Q: The target is the Cupin 2 conserved barrel domain protein from Methylococcaceae.

Target sequence: MNNNCYLKYAGMFGLPLAMLTLGISTATAQTQGKFDRKLLLEQQIELPSNSVHAKTIKVTIPAGFKTPDHTHDGPGPRYVVKGKLKVIEGDKTGVYSAGDVFWESGDVMSVENVGKGTAELIIFELAQPKQPEKK

Starting nanobody binder, numbered sequentially: DVQLVESGGGLVQAGGSLGLSCAASGTISKFNTMGWYRQAPGKQREMVATSYHEGETTYADSAKGRFTISRDNAKNTVYLQMNSLKPEDTAVYYCNYFYMKRADDIYDYWGQGTQVTVSS

Modelled complex:
Amino acid sequence: MNNNCYLKYAGMFGLPLAMLTLGISTATAQTQGKFDRKLLLEQQIELPSNSVHAKTIKVTIPAGFKTPDHTHDGPGPRYVVKGKLKVIEGDKTGVYSAGDVFWESGDVMSVENVGKGTAELIIFELAQPKQPEKK
Amino acid sequence: DVQLVESGGGLVQAGGSLGLSCAASGTISKFNTMGWYRQAPGKQREMVATSYHEGETTYADSAKGRFTISRDNAKNTVYLQMNSLKPEDTAVYYCNYFYMKRADDIYDYWGQGTQVTVSS
């Protein structure tokens, strides 16, 4: 390896096979075909009613776009599919990237795409069912 | 309904300046967001600058320091002043009116677009 030569390998303590100690090989084996379960969010809540109108919504957000302040009909987890999003809800602010999950309570909020490309967000919404109008 | 009338596009030399305007008419909510997007051939439409009714403004990184958005709420008109123009700014520029007080009540109107061409 280093000491010139010949026969070269004599006296070597060439660095021990750092390649044998590389976590890269172990990490690669761990990621291929291994069943894995990872908790992303856990939230105890009171539902808005005994019956909910559950919705799953895909939102596509252009780079640099920020929504106006708005509300959702109900709370739920949101999953970032790709991109990087700054989320303000009430007095809380969070920044989430692809693979992150965050909770929204239904308070006034905004979302800004602070990444370079298009962002995608999946919204799981647990809304109160609509009340019939009084006759 | 909201109608948007854009004006101010055209041909300009690199390093030059151009001002765009967009007048909104019809049923206007004061809680709207108005802004400018652009689309170059073969590319996705991208946000350039947005003006919120509260007075906040946001800019794409490519626009910061060169472009200024402003609005006249009495005229329901938004303006984009573009300075230090580059050939890469060549695109169709679209005015957008966006209103979302509740997430399932979205009002999203677009102008027909105005061509901006920056020659080298």

A: All structures and binding effects here are predicted from models, not measured.

Q: Binder T33 in CDR1 grazes target P68, E56 in CDR2 forms a salt bridge with target K66, and M100 in CDR3 rests against target T67 and H70. Would T to Y at position 33, E to D at 56 and M to K at 100 strengthen the grip?

A: No, the predicted grip is far weaker, with no reliable pose. Added bulk, a shorter acid or a new charge could each be responsible. The starting design remains the reference.

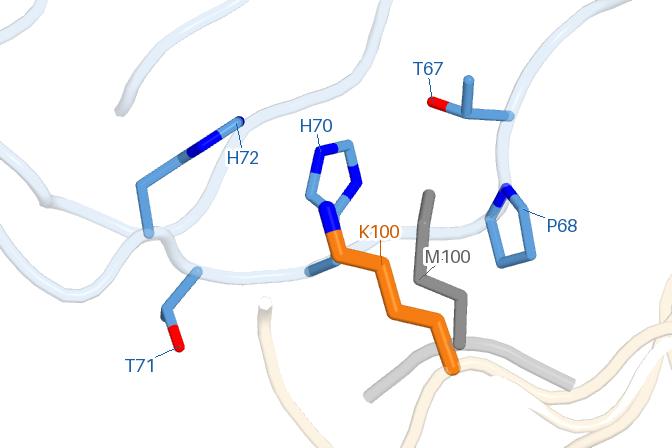
M to K at 100, overlaid on the earlier pose near target T67 and H70, with old side chains gray, new ones orange and target residues blue. These views use one predicted model apiece and draw its polar contacts as dashes; a bond that most other predictions lack is treated as absent in the text.

Q: Binder T58 in CDR2 only brushes target G64. Would ordering T to N at 58, with T to V at 33, give me a better binder?

A: Yes, a better one by prediction, and it becomes the reference. V33 settles against target P68, which binder Y52 stops packing against, and N58 hydrogen-bonds to the target G64 backbone. Valine's nonpolar branch plausibly suits the proline ring, but either mutation could supply the gain.

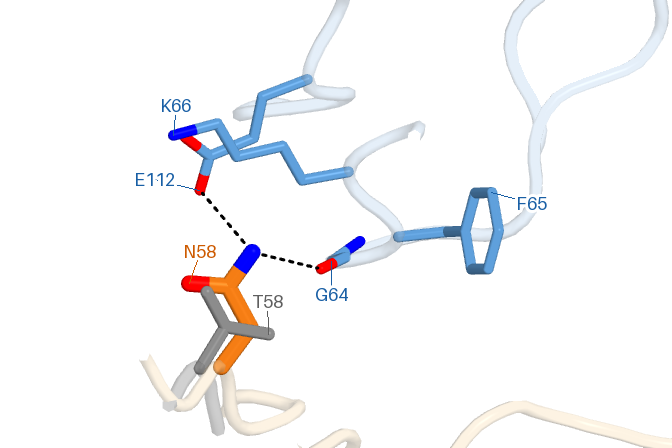
T to N at 58, with target G64, F65, K66 and E112.

Q: Binder V33 lies against target P68, and R102 in CDR3 pairs with target D73 while sitting near the like-charged target K130. Tell me whether V to A at 33 with R to S at 102 is better or worse.

A: Worse, in the model. A33 hardly reaches the proline, and S102 loses the salt bridge. Binder K101 also loses its backbone hydrogen bond to target T71, and binder D104 its salt bridge to target K130. Both smaller side chains give up contacts, so either might contribute.

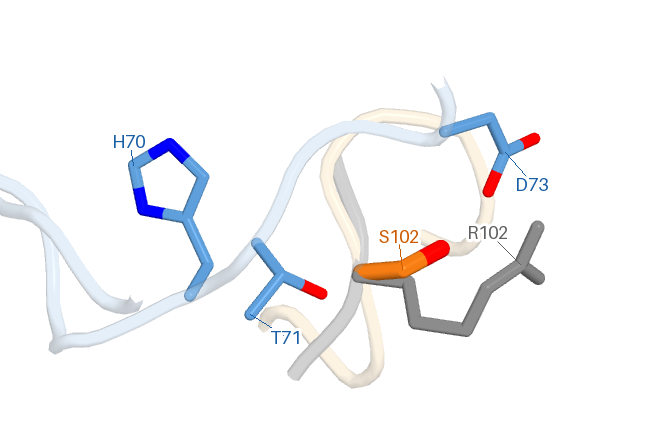
R to S at 102, with target H70, T71 and D73.

Q: At those same contacts, would V to N at 33 with R to S at 102 tighten the hold?

A: No, it is predicted to loosen greatly. N33 touches target P68 and hydrogen-bonds to the target K66 backbone, but the pose shifts. Binder H53 gains contacts, while binder M47, Y52 and D61 lose theirs with target G64, the K66 backbone and K116. Asparagine appears to cost more than alanine, perhaps by satisfying its polar group at its neighbors' expense.

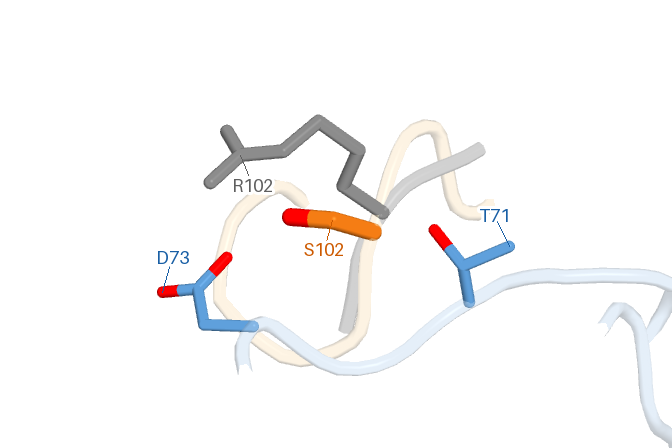
R to S at 102, with target T71 and D73.

Q: Binder A103 in CDR3 makes a backbone hydrogen bond with target T71 and leans on target H72. Is A to G at 103 worth ordering?

A: No, it is computed to be a far worse binder, without a dependable pose. Glycine removes the methyl group and frees the backbone, which may unsettle the loop in this particular design.

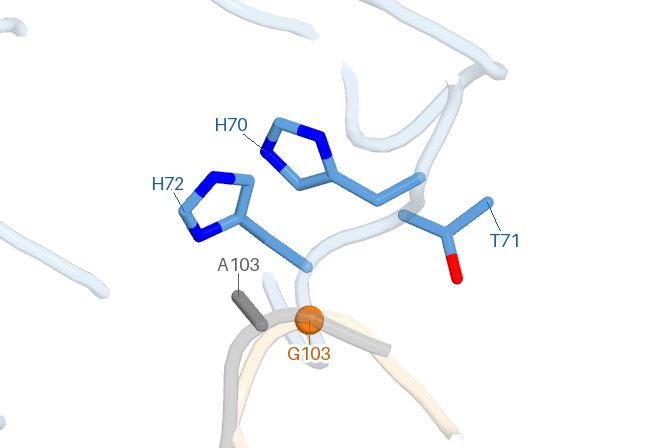
A to G at 103, overlaid on the earlier pose beside target H70, T71 and H72.

Q: Is R to S at 102 alone, replacing the partner of target D73, better or worse?

A: Worse, the prediction says. S102 merely skims target T71, and the bonds from binder K101 to target T71 and binder D104 to target K130 disappear again. The positive side chain probably helps anchor CDR3. This mutation could by itself explain the loss seen alongside alanine at 33.

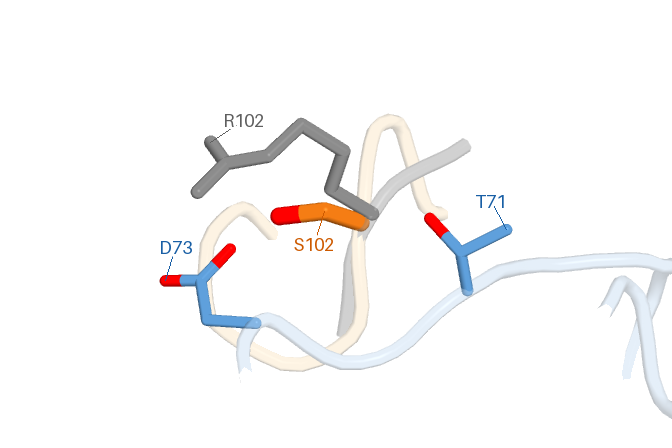
R to S at 102 alone, with target T71 and D73.

Q: Binder Y52 in CDR2 lies along target K66 and hydrogen-bonds to its backbone. Would Y to M at 52 strengthen the grip?

A: Yes, modeled binding strengthens, and this becomes the reference. M52 contacts both target K66 and P68, and binder M47 gains target F65. A flexible nonpolar chain seems to fit well enough to outweigh losing the tyrosine's hydrogen bond, along with the links from binder N58 to target G64 and binder D104 to target K130.

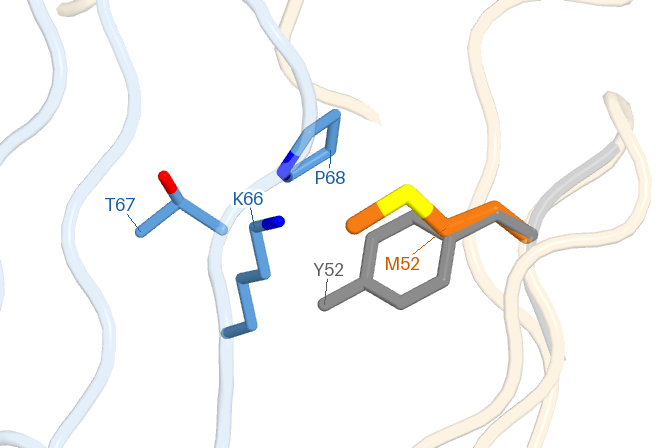
Y to M at 52, with the old binder overlaid on the new pose near target K66, T67 and P68.

Q: Binder V33, M52 and CDR3's F98 all meet target P68, with M52 also on target K66 and F98 on target F65. Would ordering V to S at 33, M to L at 52 and F to Y at 98 get me a better binder?

A: No, a much worse one is expected. L52 and Y98 keep the same partners, but S33 makes only glancing contact, and binder M47 leaves target F65. Two new hydroxyls around a nonpolar patch may be unfavorable, though this design cannot separate the mutations.

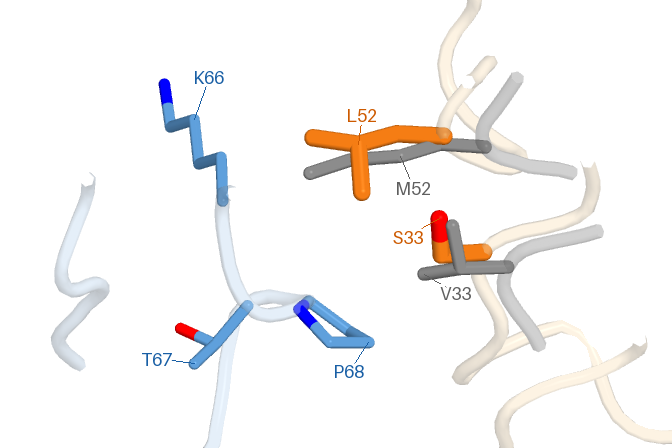
M to L at 52 and V to S at 33, with target K66, T67 and P68.

Q: Does V to Y at 33 alone, at the contact with target P68, leave binding better or worse?

A: Far worse by prediction, and no convincing pose emerges. The ring is probably too large for a spot that accommodates valine.

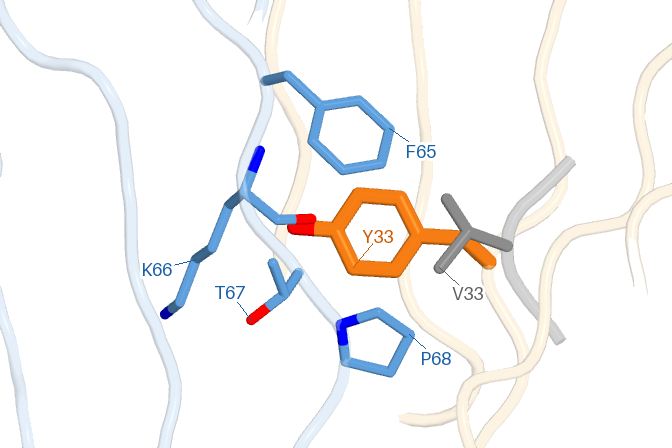
V to Y at 33, with target F65 through P68.

Q: Binder T50 in CDR2 and F98 both touch target F65, while D108 in CDR3 has no lasting contact. Would T to V at 50, F to D at 98 and D to E at 108 improve the grip?

A: No, the modeled grip weakens sharply and the pose is uncertain. Swapping an aromatic ring for a charge beside target F65 and P68 is the likeliest cause, but it is not isolated.

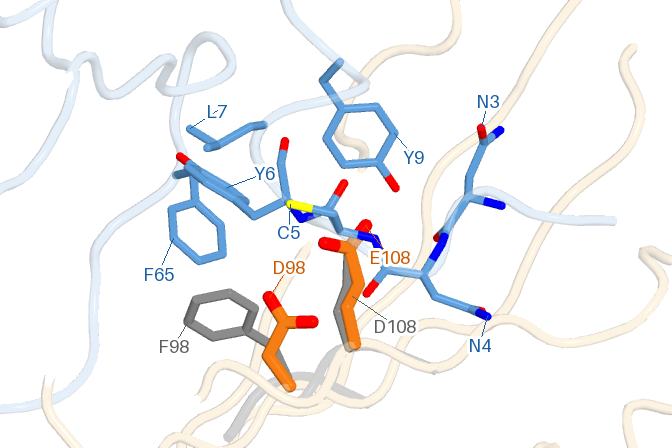
F to D at 98 and D to E at 108, overlaid on the earlier pose with target F65 and N-terminal residues including Y6.

Q: Binder R102 pairs with target D73. Binder D104 in CDR3 pairs with target K55 but sits near that same acid, and binder D108 has no steady partner. Should I order R to K at 102, D to Y at 104 and D to T at 108?

A: No, the predicted binder is worse. K102 keeps the salt bridge, and T108 has no steady partner either. Y104 touches target I57, D73 and E125, hydrogen-bonding to E125, but gives up the pairing with K55. That pairing may be worth more than the added contacts.

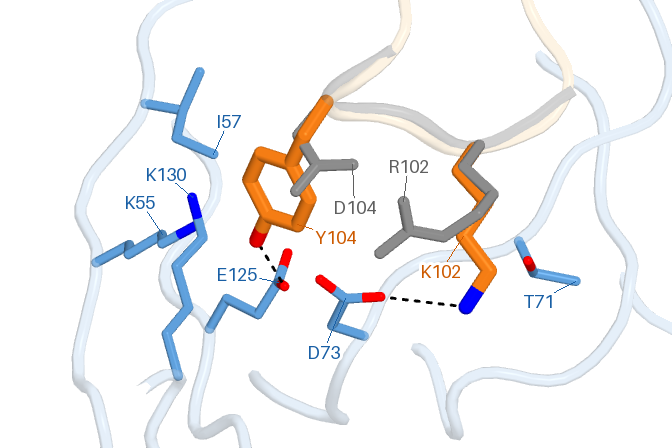
D to Y at 104 and R to K at 102, with target K55, I57, D73 and E125.

Q: Binder F98 sits against target F65 and P68. Tell me whether F to Y at 98 alone is better or worse.

A: Much worse, as computed. Y98 keeps both partners, while framework residue D61 of the binder loses its salt bridge to target K116. The contacts hardly explain so large a drop, though the hydroxyl may be poorly accommodated. This mutation could account for the earlier loss with S33 and L52.

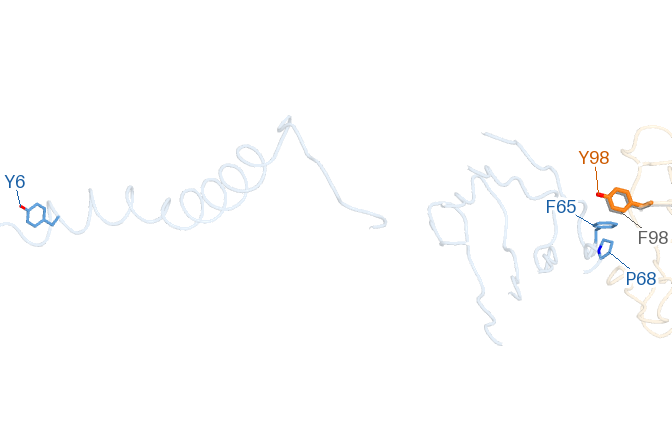
F to Y at 98, with target Y6, F65 and P68.

Q: Would R to K at 102 alone, opposite target D73, strengthen the hold?

A: No, predicted binding stays roughly where it was, and the reference keeps arginine. Lysine preserves the salt bridge, suggesting that positive charge is what counts. That points to the mutations at 104 or 108 for the loss when all three were combined.

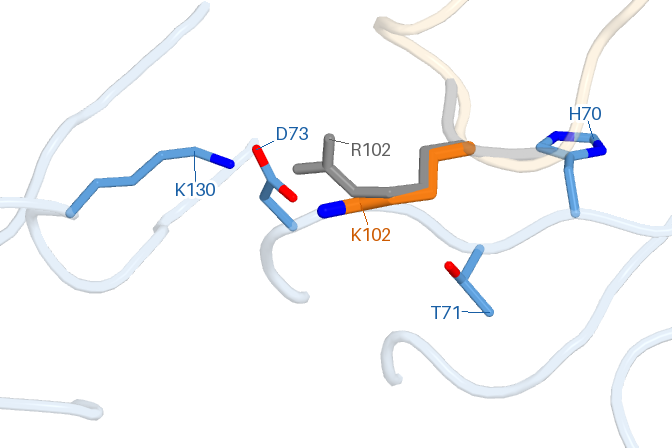
R to K at 102, with target H70, T71, D73 and K130.

Q: Binder E56 pairs with target K66, F98 meets target F65 and P68, and R102 pairs with target D73. Would ordering E to D at 56, F to I at 98 and R to D at 102 give me a better binder?

A: No, a far worse one in the model, with no trustworthy pose. The design shortens an acid, removes an aromatic ring and puts a negative charge where it would face target D73. Any of these could hurt.

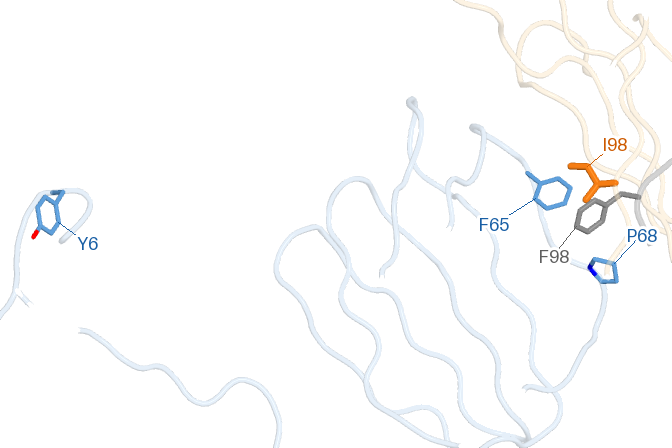
F to I at 98, with target Y6, F65 and P68.

Q: Binder V33 and M52 share target P68, and M52 also touches target K66. Is V to Y at 33 with M to L at 52 better or worse?

A: Far worse is the prediction, again without a settled pose. Tyrosine at 33 does this on its own, so leucine offers no apparent rescue and its own effect remains unknown.

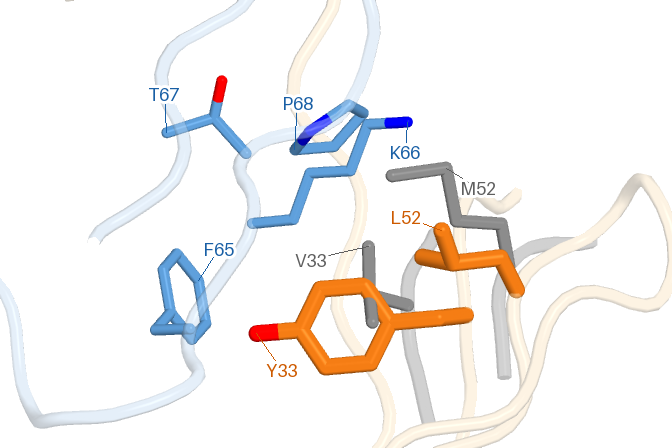
M to L at 52 and V to Y at 33, with target F65 through P68.

Q: Binder N32 in CDR1 and D108 have no steady contacts, while A103 meets target T71 and H72. Would N to S at 32, A to G at 103 and D to E at 108 strengthen the grip?

A: Yes, the computed grip strengthens, making this the reference. G103 keeps the backbone bond to target T71 but loses the packing against H72, and S32 and E108 gain no steady partners. The contacts do not explain the improvement. Glycine alone was strongly unfavorable while the binder had Y52, so its effect may depend on M52 or the accompanying mutations.

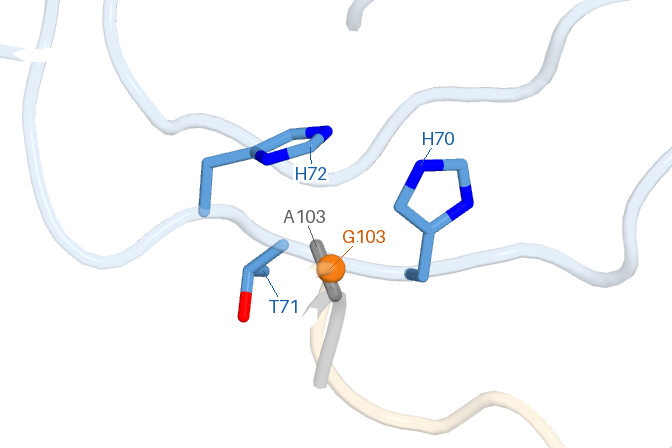
A to G at 103, with target H70, T71 and H72.

Q: Binder V33 still rests on target P68. Would ordering V to Q at 33 give me a better binder?

A: No, it is predicted to be far worse. Q33 reaches target F65 and hydrogen-bonds to the target K66 backbone, but binder M47 and T50 lose F65, and binder K101 loses its bond to target T71. As with asparagine, the new hydrogen bond seems to come at the expense of the surrounding fit.

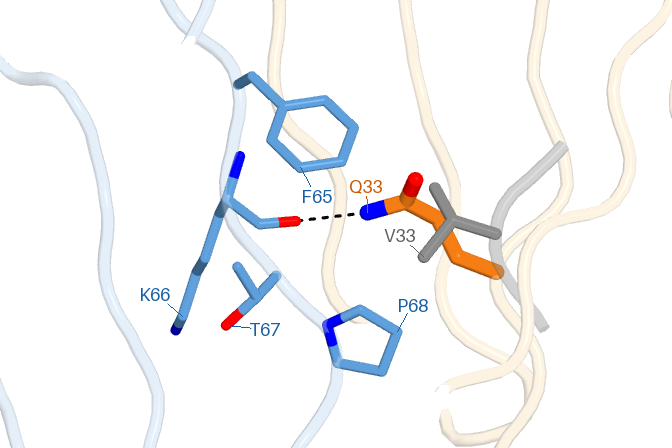
V to Q at 33, with target F65 through P68.

Q: Which design is best overall?

A: The one carrying S32, V33, M52, N58, G103 and E108. It is predicted to bind far better than the start, with a confidently modeled interface.

Its sequence: DVQLVESGGGLVQAGGSLGLSCAASGTISKFSVMGWYRQAPGKQREMVATSMHEGETNYADSAKGRFTISRDNAKNTVYLQMNSLKPEDTAVYYCNYFYMKRGDDIYEYWGQGTQVTVSS

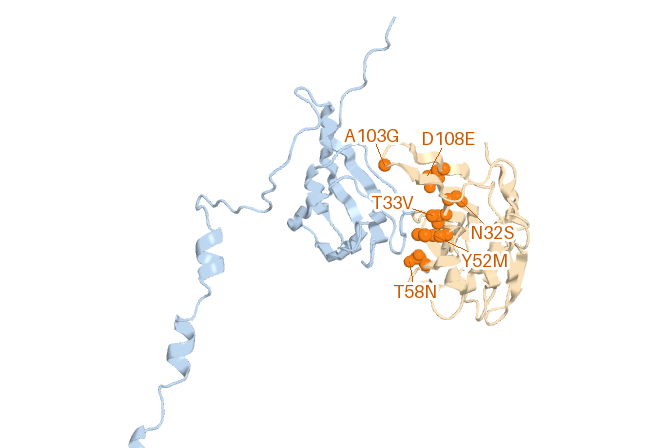
The final complex, with the target pale blue, the binder pale orange and side chains that differ from the start as orange spheres.

Q: What does this target want from a binder?

A: The predictions favor a close nonpolar fit around the target loop at F65, K66 and P68. On the binder, that means compact valine at 33, flexible methionine at 52 and phenylalanine at 98. Binder M47 and T50 also cover target F65, and M100 lies against target T67, P68 and H70.

Around that patch, the favored design bonds its backbone at 101 and 103 to target T71 and places a positive side chain, arginine or lysine, at 102 opposite target D73. Binder acids E56, D61 and D104 pair with target K66, K116 and K55, and binder N58 now hydrogen-bonds to target E112, though none of these four is tested alone.

The predictions disfavor tyrosine or amide side chains at 33, tyrosine at 98 and loss of the positive charge at 102. They support glycine at 103 only in the company of S32, M52 and E108, and they give little reason to add a hydrogen bond that displaces the neighboring contacts.